The starting design was a 73-residue, three-helix minibinder set against a DUF2267 domain-containing protein from Corynebacterium.

Target: MGQFVDSLTGAHRQAAADDLAAFVEVTVEGQSGLSGKLVKGAYAAAKKVDSSITSKAADRLLPDIAQELEPYWEQYQGSGEGSFGDFLGQHRQEVAEKVLATADKKAESVNNQALQKVYKPVRGKVASIVEDNVGGLGDVLEKHV

Starting binder: DDDEELEKVFKELKDELRELLRDQRKRLREKFEDDEEAREELDEVFDFFEDQLDDPDGFWAAALFLIFHHFFQ

Folding the sequences together gives this model.
């Protein structure tokens, strides 16, 4: 049962990571209100430090995201839904938790108490954004499977 | 709820997070010691995030940057 993971981590990995990075940019640009201005500012600042930071992050996270979402891909295959994005959209909160699972693991190993304390509320903000955008995420990933 | 939690963290930890930002700026400036343009761009980035630490509404963006940079450097 590795078709989804095998495609996204094998021959299609680079294309999928590039599309995931592009999806992140579109998602950031679509944010509104005060939170949107702050996310856009943080994104723009991070890219000034390293113009490839989003592509690097997408490439590093993609194998773990694919692994976490493979059970949803299997359920989607039997579901009759028209797209993986629509299927993931029916499970928004659960999917967001799975997408953030790798970041949670990295946070457990952080050797800095301030970052450990600030991680949880920052994670909450990111999780809300992921929940709102699981449809687009699913469509991006399906494109490369 | 997340906003309430962020406000508590802001009051408790902003000085520690500022120290982390300043440490990261120092390390990156040393990496680009001979590149004045890169050092100026770094200063703009870190000035932006230090300003966010002084603002309860912007604090989480600075924290997100520190977390992200820590995870992917």

The binder's third helix laid mostly hydrophobic side chains across a helical target surface, reaching from target Leu34 to Arg60 and across to Val118 and Tyr119. Its first helix ran along target Asn112 to Lys125, and its second lay against target Leu38 to Lys48. All structures and binding outcomes here were computed; none was measured. Each step mutated the incumbent, the best design up to that point.

## Step 1: Glu12Gly and Ile67Glu

Glu12Gly with Ile67Glu was expected to reduce affinity sharply. Binder Glu12 had formed a salt bridge with target Lys117, and Ile67 had rested against target Val118, Tyr119 and Val122. The mutant could not be placed reliably. Losing the bridge and putting a charge into a hydrophobic patch were both plausible costs.

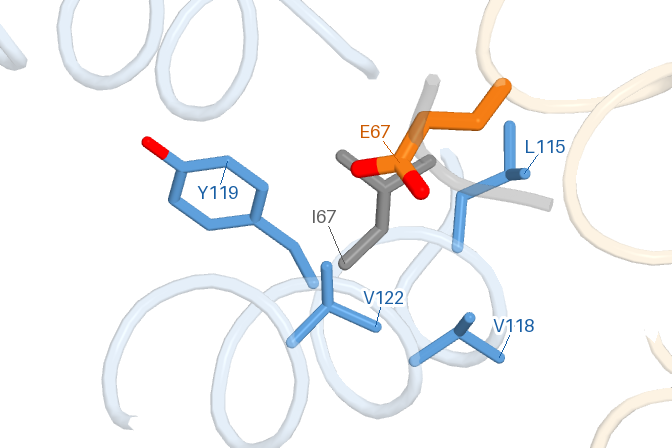
Ile67Glu near target Val118, Tyr119 and Val122, with the old side chain gray, the new one orange and target residues blue. Here and below, any dashes link polar atoms that lie close in one sampled model; only those that persist from model to model count as bonds in the text.

## Step 2: Glu44Arg and Leu66Pro

Together, Glu44Arg and Leu66Pro were expected to reduce affinity. Binder Glu44 had only grazed target Lys48, and Leu66 target Leu115. The new pose was uncertain, but arginine might have repelled the lysine, and proline, lacking a backbone amide hydrogen, might have disrupted the third helix.

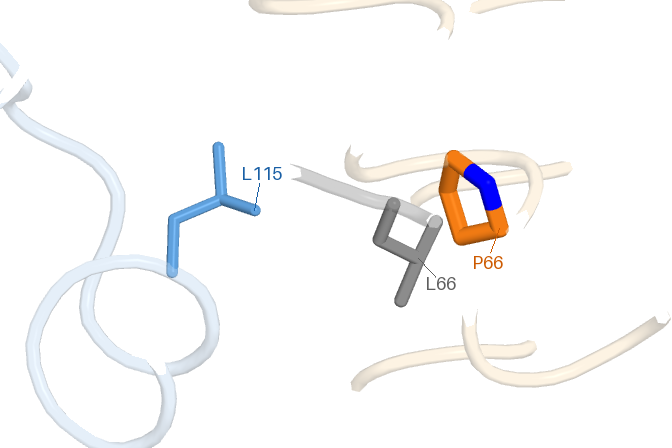
Leu66Pro beside target Leu115.

## Step 3: Gly58Phe

Gly58Phe was expected to reduce affinity. Binder Gly58, early in the third helix, had just brushed target Leu38. No dependable pose emerged, so a lack of room for the ring was only a guess.

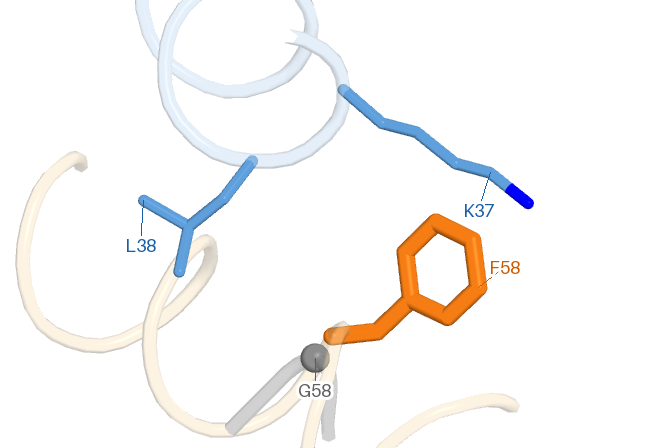
Gly58Phe near target Lys37 and Leu38.

## Step 4: Phe65Gln and Phe68Tyr

For Phe65Gln with Phe68Tyr, a large reduction in affinity was expected. Binder Phe65 had covered target Ala46 and Val49, and Phe68 target Ile53 and Ala57. The mutant's placement was unresolved. Both mutations brought polar groups to a nonpolar surface that probably could not repay the cost of shedding their water.

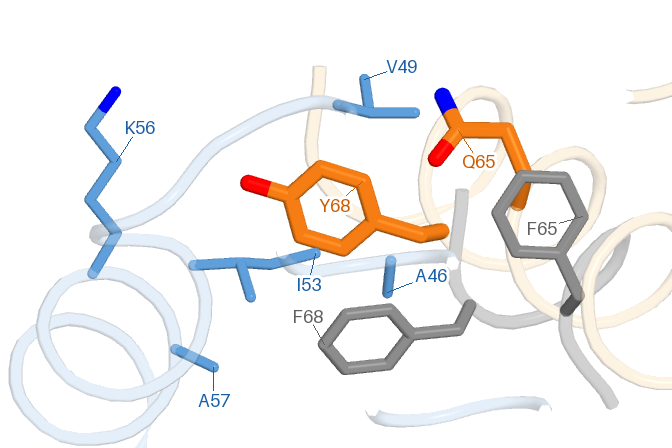
Phe65Gln and Phe68Tyr near target Ala46, Val49, Ile53 and Ala57.

## Step 5: Phe65Leu and Phe68Met

Phe65Leu and Phe68Met were jointly expected to reduce affinity. Both side chains stayed hydrophobic, yet the model could not settle on a pose. Hydrophobicity alone thus seemed insufficient: at least one of these positions might have needed phenylalanine's broad, flat ring.

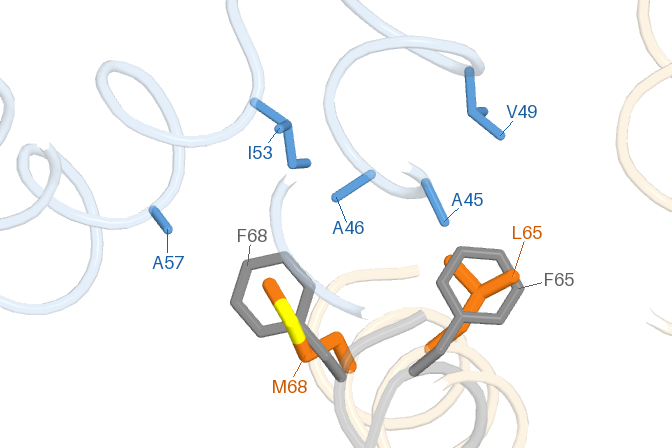
Phe65Leu and Phe68Met near target Ala46, Val49, Ile53 and Ala57.

## Step 6: Trp60Phe and Ile67Leu

Trp60Phe with Ile67Leu was expected to enhance affinity greatly, and the pair was carried forward. Binder Trp60 had touched target Ser35, Leu38, Val39 and Lys125; phenylalanine kept the latter two and reached Val122. Binder Leu67 retained target Tyr119 and Val122 while trading Val118 for Leu115, which binder His70 released. The smaller ring and differently branched chain might have seated the helix better, though their contributions could not be separated.

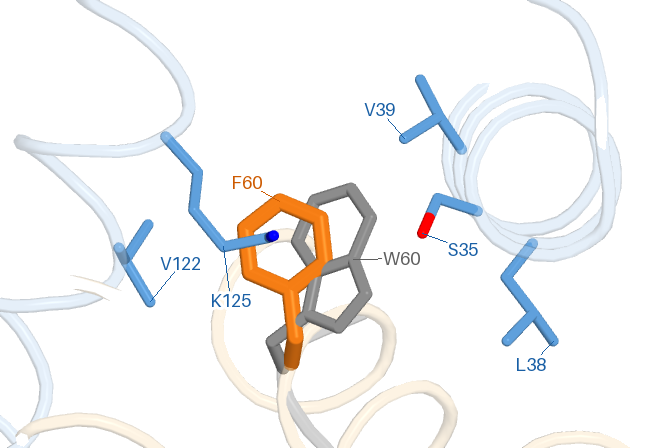
Trp60Phe among target Ser35, Leu38, Val39, Val122 and Lys125.

## Step 7: Gln52Arg and Ala63Pro

Gln52Arg plus Ala63Pro was expected to reduce affinity severely. Binder Gln52 had leaned on target Leu38, and Ala63 on target Val118. No trustworthy pose remained. A proline midway along the main binding helix was the likelier problem, but arginine could have contributed.

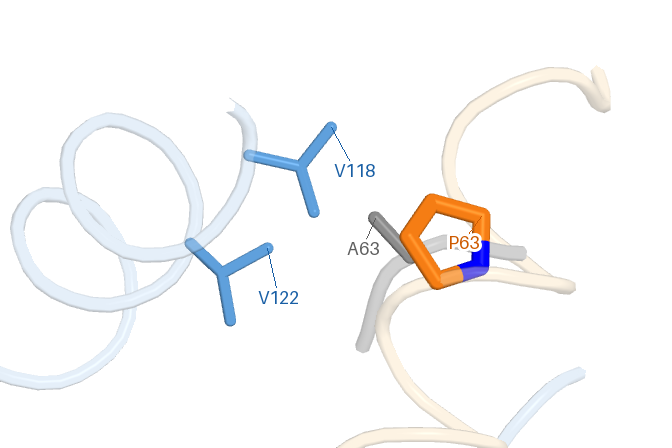
Ala63Pro near target Val118 and Val122.

## Step 8: Asp57Glu and Gln73Ala

With Asp57Glu and Gln73Ala, affinity was expected to be enhanced, and both entered the incumbent. Binder Asp57 had skimmed target Leu34, Ser35 and Leu38; the longer glutamate hydrogen-bonded to Ser35. At the binder's tail, Gln73 had grazed target Arg60, whereas alanine settled against target Asp50. Either might have helped, as might shifts elsewhere, including binder Leu64 meeting target Val39.

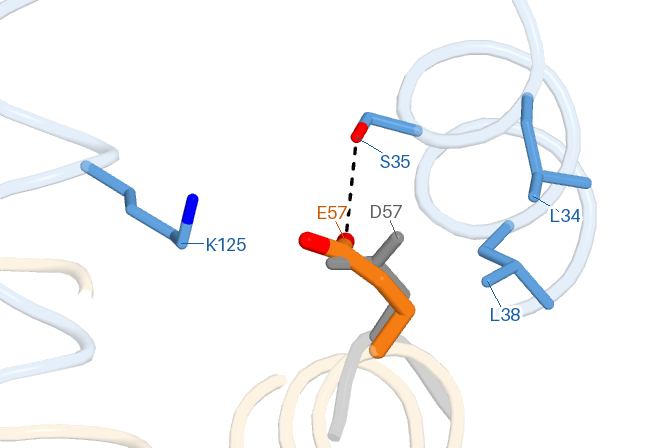
Asp57Glu near target Leu34, Ser35 and Leu38.

## Step 9: Leu42Arg and Phe71Tyr

Combining Leu42Arg and Phe71Tyr was expected to reduce affinity. Binder Arg42 kept leucine's contact with target Val49 and added a hydrogen bond to its backbone. Binder Phe71 had sat among target Ala103, Lys106, Ala107, Val110 and Tyr119; tyrosine lost Ala103 but hydrogen-bonded to the Ala107 backbone. The new bonds perhaps failed to offset the cost of partly burying polar groups.

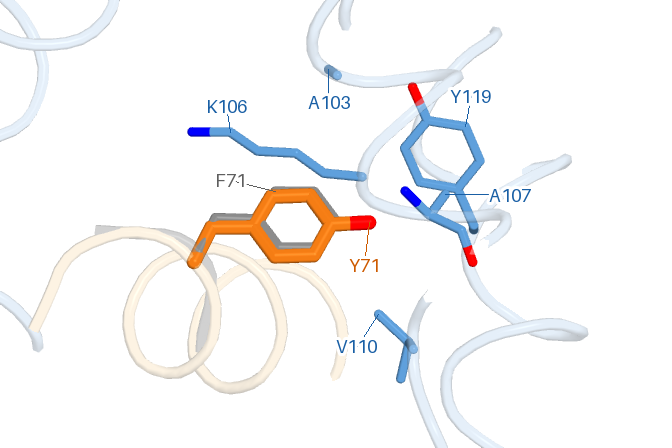
Phe71Tyr among target Ala103, Lys106, Ala107, Val110 and Tyr119.

## Step 10: Glu5Lys and Ala63Phe

Glu5Lys with Ala63Phe was expected to reduce affinity steeply. Binder Glu5 had lain against target Lys120 and Pro121, and Ala63 against target Val118. The mutant's position was indeterminate. Lysine might have been repelled by the target's lysines, and phenylalanine might have crowded a space suited to a methyl group.

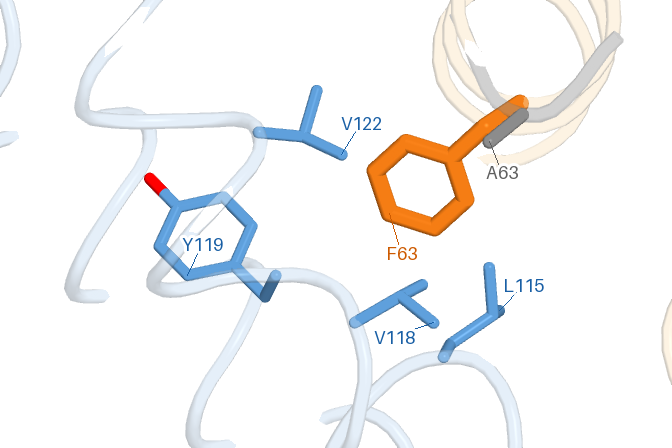
Ala63Phe near target Leu115, Val118, Tyr119 and Val122.

## Step 11: Phe71Met

Phe71Met was expected to enhance affinity and was retained. Methionine kept the ring's contacts with target Ala103, Lys106, Ala107 and Tyr119, giving up Val110, which binder His70 picked up. Binder Phe65 also gained target Ala42, and Leu66 target Leu115. A flexible nonpolar chain might have fitted this pocket more easily, letting the helix settle.

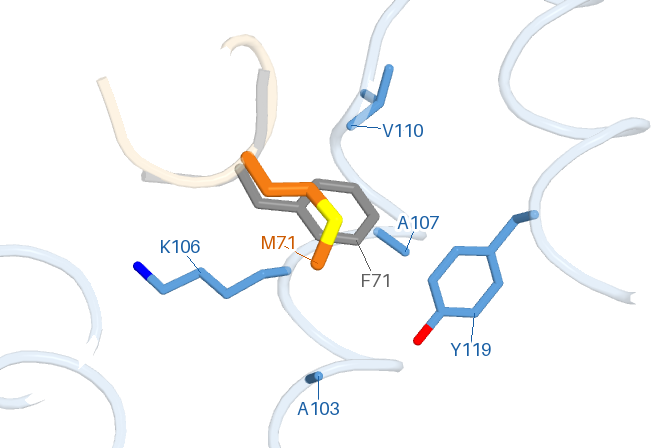
Phe71Met among target Ala103, Lys106, Ala107, Val110 and Tyr119.

## Step 12: Val9Asp and Glu16Asp

A large reduction in affinity was expected from Val9Asp with Glu16Asp. Binder Val9 had rested on target Val118, but aspartate found no lasting partner. Binder Asp16 sat closer against target Ala114 than glutamate had. The first helix's tip lost its contacts with target Pro121, Gly124 and Lys125, suggesting that a nonpolar residue at position 9 had helped hold it down.

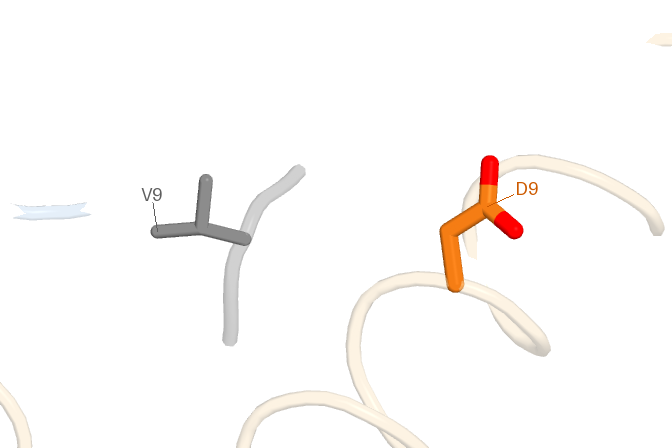
Val9Asp, with the old binder overlaid on the new pose and no target residue near enough to draw.

## Step 13: Leu20Glu and His70Asn

Leu20Glu and His70Asn were expected to leave affinity about unchanged, so the incumbent stayed. Binder Leu20 had touched target Asn112 and Leu115, while glutamate hydrogen-bonded to Asn112 instead. Binder Asn70 preserved histidine's contacts with target Val110 and Leu115. The bridge from binder Glu12 to target Lys117 vanished, so gains and losses might have cancelled.

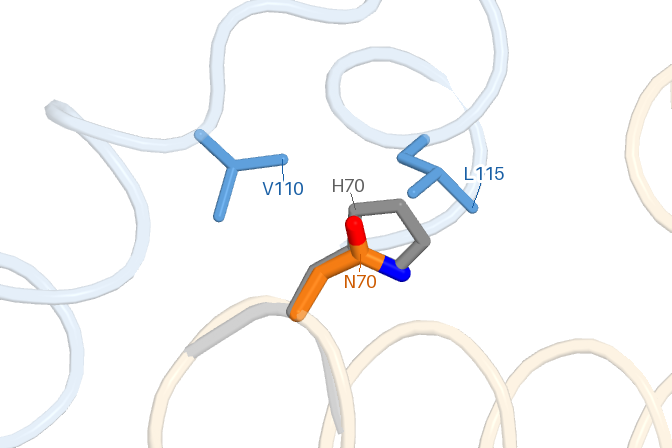
His70Asn beside target Val110 and Leu115.

## Step 14: Ala61Ile and His69Ile

Ala61Ile together with His69Ile was expected to enhance affinity, and this became the incumbent. Binder Ala61 had reached only target Leu38; isoleucine added Ser35 and Val39. Binder His69 had glanced off target Val49 and Ile53; isoleucine nestled against both and Ala46. Binder Lys31 also gained hydrogen bonds to the backbone of target Lys48 and Val49. Fuller coverage of nonpolar surface was a plausible explanation, though neither mutation was tried alone.

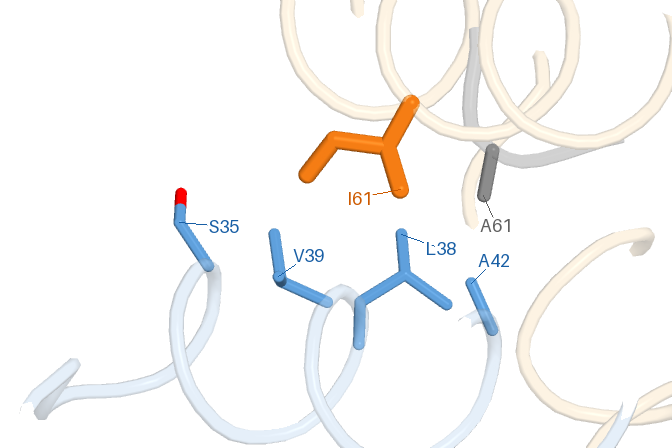
Ala61Ile near target Ser35, Leu38, Val39 and Ala42.

## Step 15: Phe68Ile and Ala73Asn

Phe68Ile with Ala73Asn was expected to reduce affinity. Binder Phe68 had spanned target Ala46 and Ile53, but the shorter isoleucine scarcely reached Ile53. Binder Asn73, like alanine, only skimmed target Val49, Asp50 and Ile53. Binder Leu64 lost target Val122 and Phe65 lost target Ala42, consistent with a less snugly seated helix.

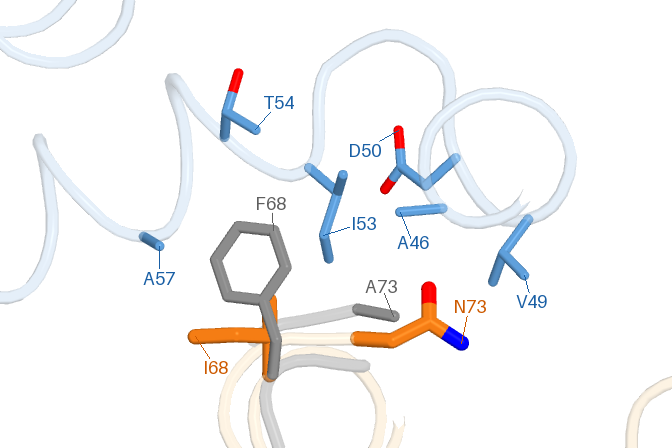
Phe68Ile and Ala73Asn near target Ala46, Val49, Asp50 and Ile53.

## Step 16: Asp2Phe

Asp2Phe was expected to make little difference to affinity and was not kept. At the binder's amino-terminal tip, both side chains touched target Gly124. The ring apparently found no pocket to fill.

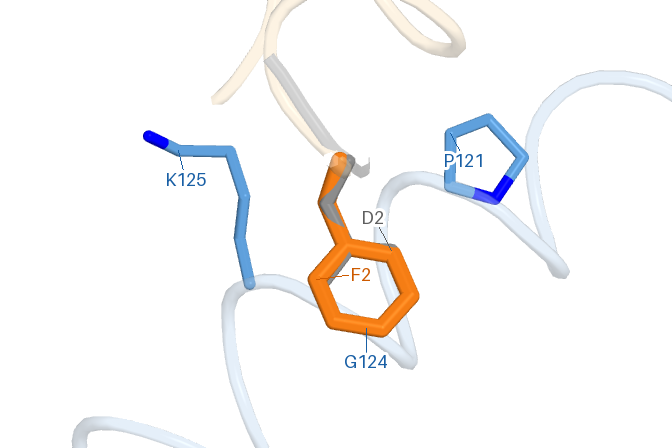
Asp2Phe near target Pro121, Gly124 and Lys125.

## Step 17: Ala38Gly and Leu66Asp

Ala38Gly and Leu66Asp were expected to reduce affinity heavily. Binder Ala38 had grazed target Lys48, and Leu66 had lain against target Leu115; neither replacement held a persistent contact. The first helix also lost contacts with target Lys48, Asn112 and Ala114. Aspartate was a poor partner for leucine, and glycine might have loosened the second helix.

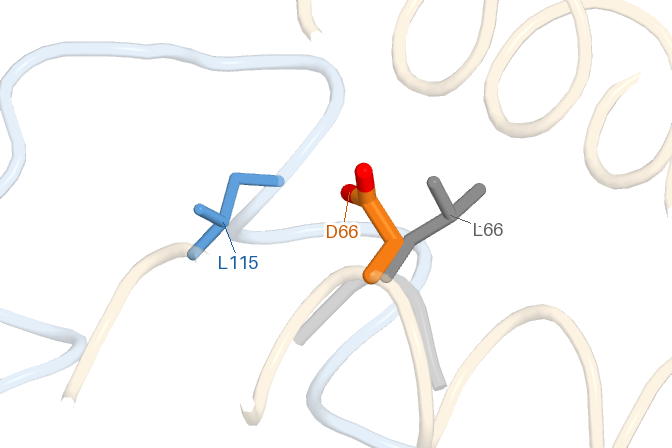
Leu66Asp beside target Leu115.

## Step 18: Ala73Asn

Alone, Ala73Asn was expected to leave affinity essentially level, and it was not adopted. Binder Asn73 sat more firmly against target Val49 than alanine had, without evident benefit. This pointed to Phe68Ile as the likely cause of the loss in step 15.

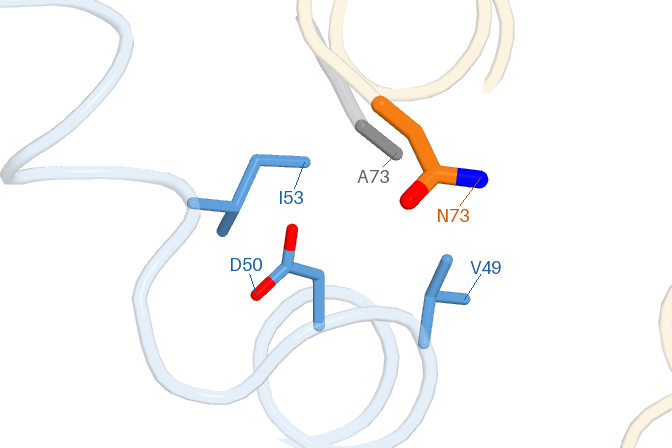
Ala73Asn near target Val49, Asp50 and Ile53.

## The final design

The best design came from step 14 and carried Asp57Glu, Trp60Phe, Ala61Ile, Ile67Leu, His69Ile, Phe71Met and Gln73Ala. Its interface was confidently modelled, and these mutations were expected to enhance affinity greatly over the start.

Final binder: DDDEELEKVFKELKDELRELLRDQRKRLREKFEDDEEAREELDEVFDFFEDQLDDPEGFFIAALFLLFIHMFA

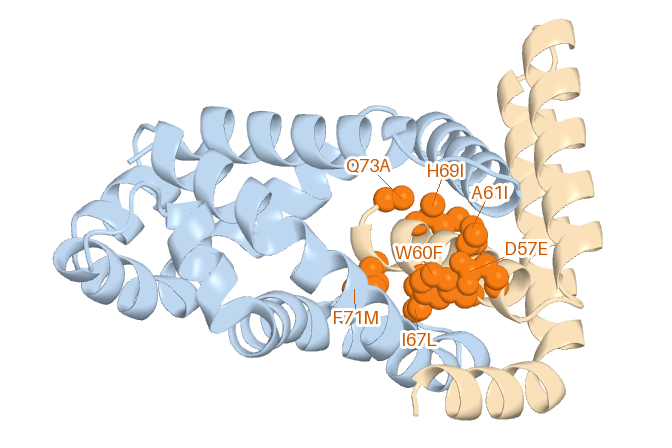
The whole final complex, with the target pale blue, the binder pale orange and side chains differing from the start as orange spheres.

## What the target wanted

The predictions favored an unbroken, hydrophobic third helix with carefully sized side chains. Binder Phe60, Leu64 and Leu67 gathered around target Val122, while Leu66 met target Leu115 and a small Ala63 met Val118. Alongside, binder Ile61 covered target Leu38 and Val39, and Phe65, Phe68 and Ile69 covered the patch from target Ala42 to Ile53. Binder Phe72 reached target Ala57 and Leu61, and nonpolar Val9 appeared to steady the first helix on target Val118.

The clearest individual preferences were methionine over phenylalanine at binder position 71, phenylalanine over isoleucine at 68, and glycine over phenylalanine at 58. Most other evidence came from paired mutations. Those predictions argued against proline within the third helix, bulk at 63, charge at 9, 66 or 67, and added polar groups in the pair 65 and 68. Positions 2 and 73, and 20 with 70, tolerated the changes tried. Overall, the predictions favored well-fitted nonpolar contact more consistently than extra hydrogen bonds.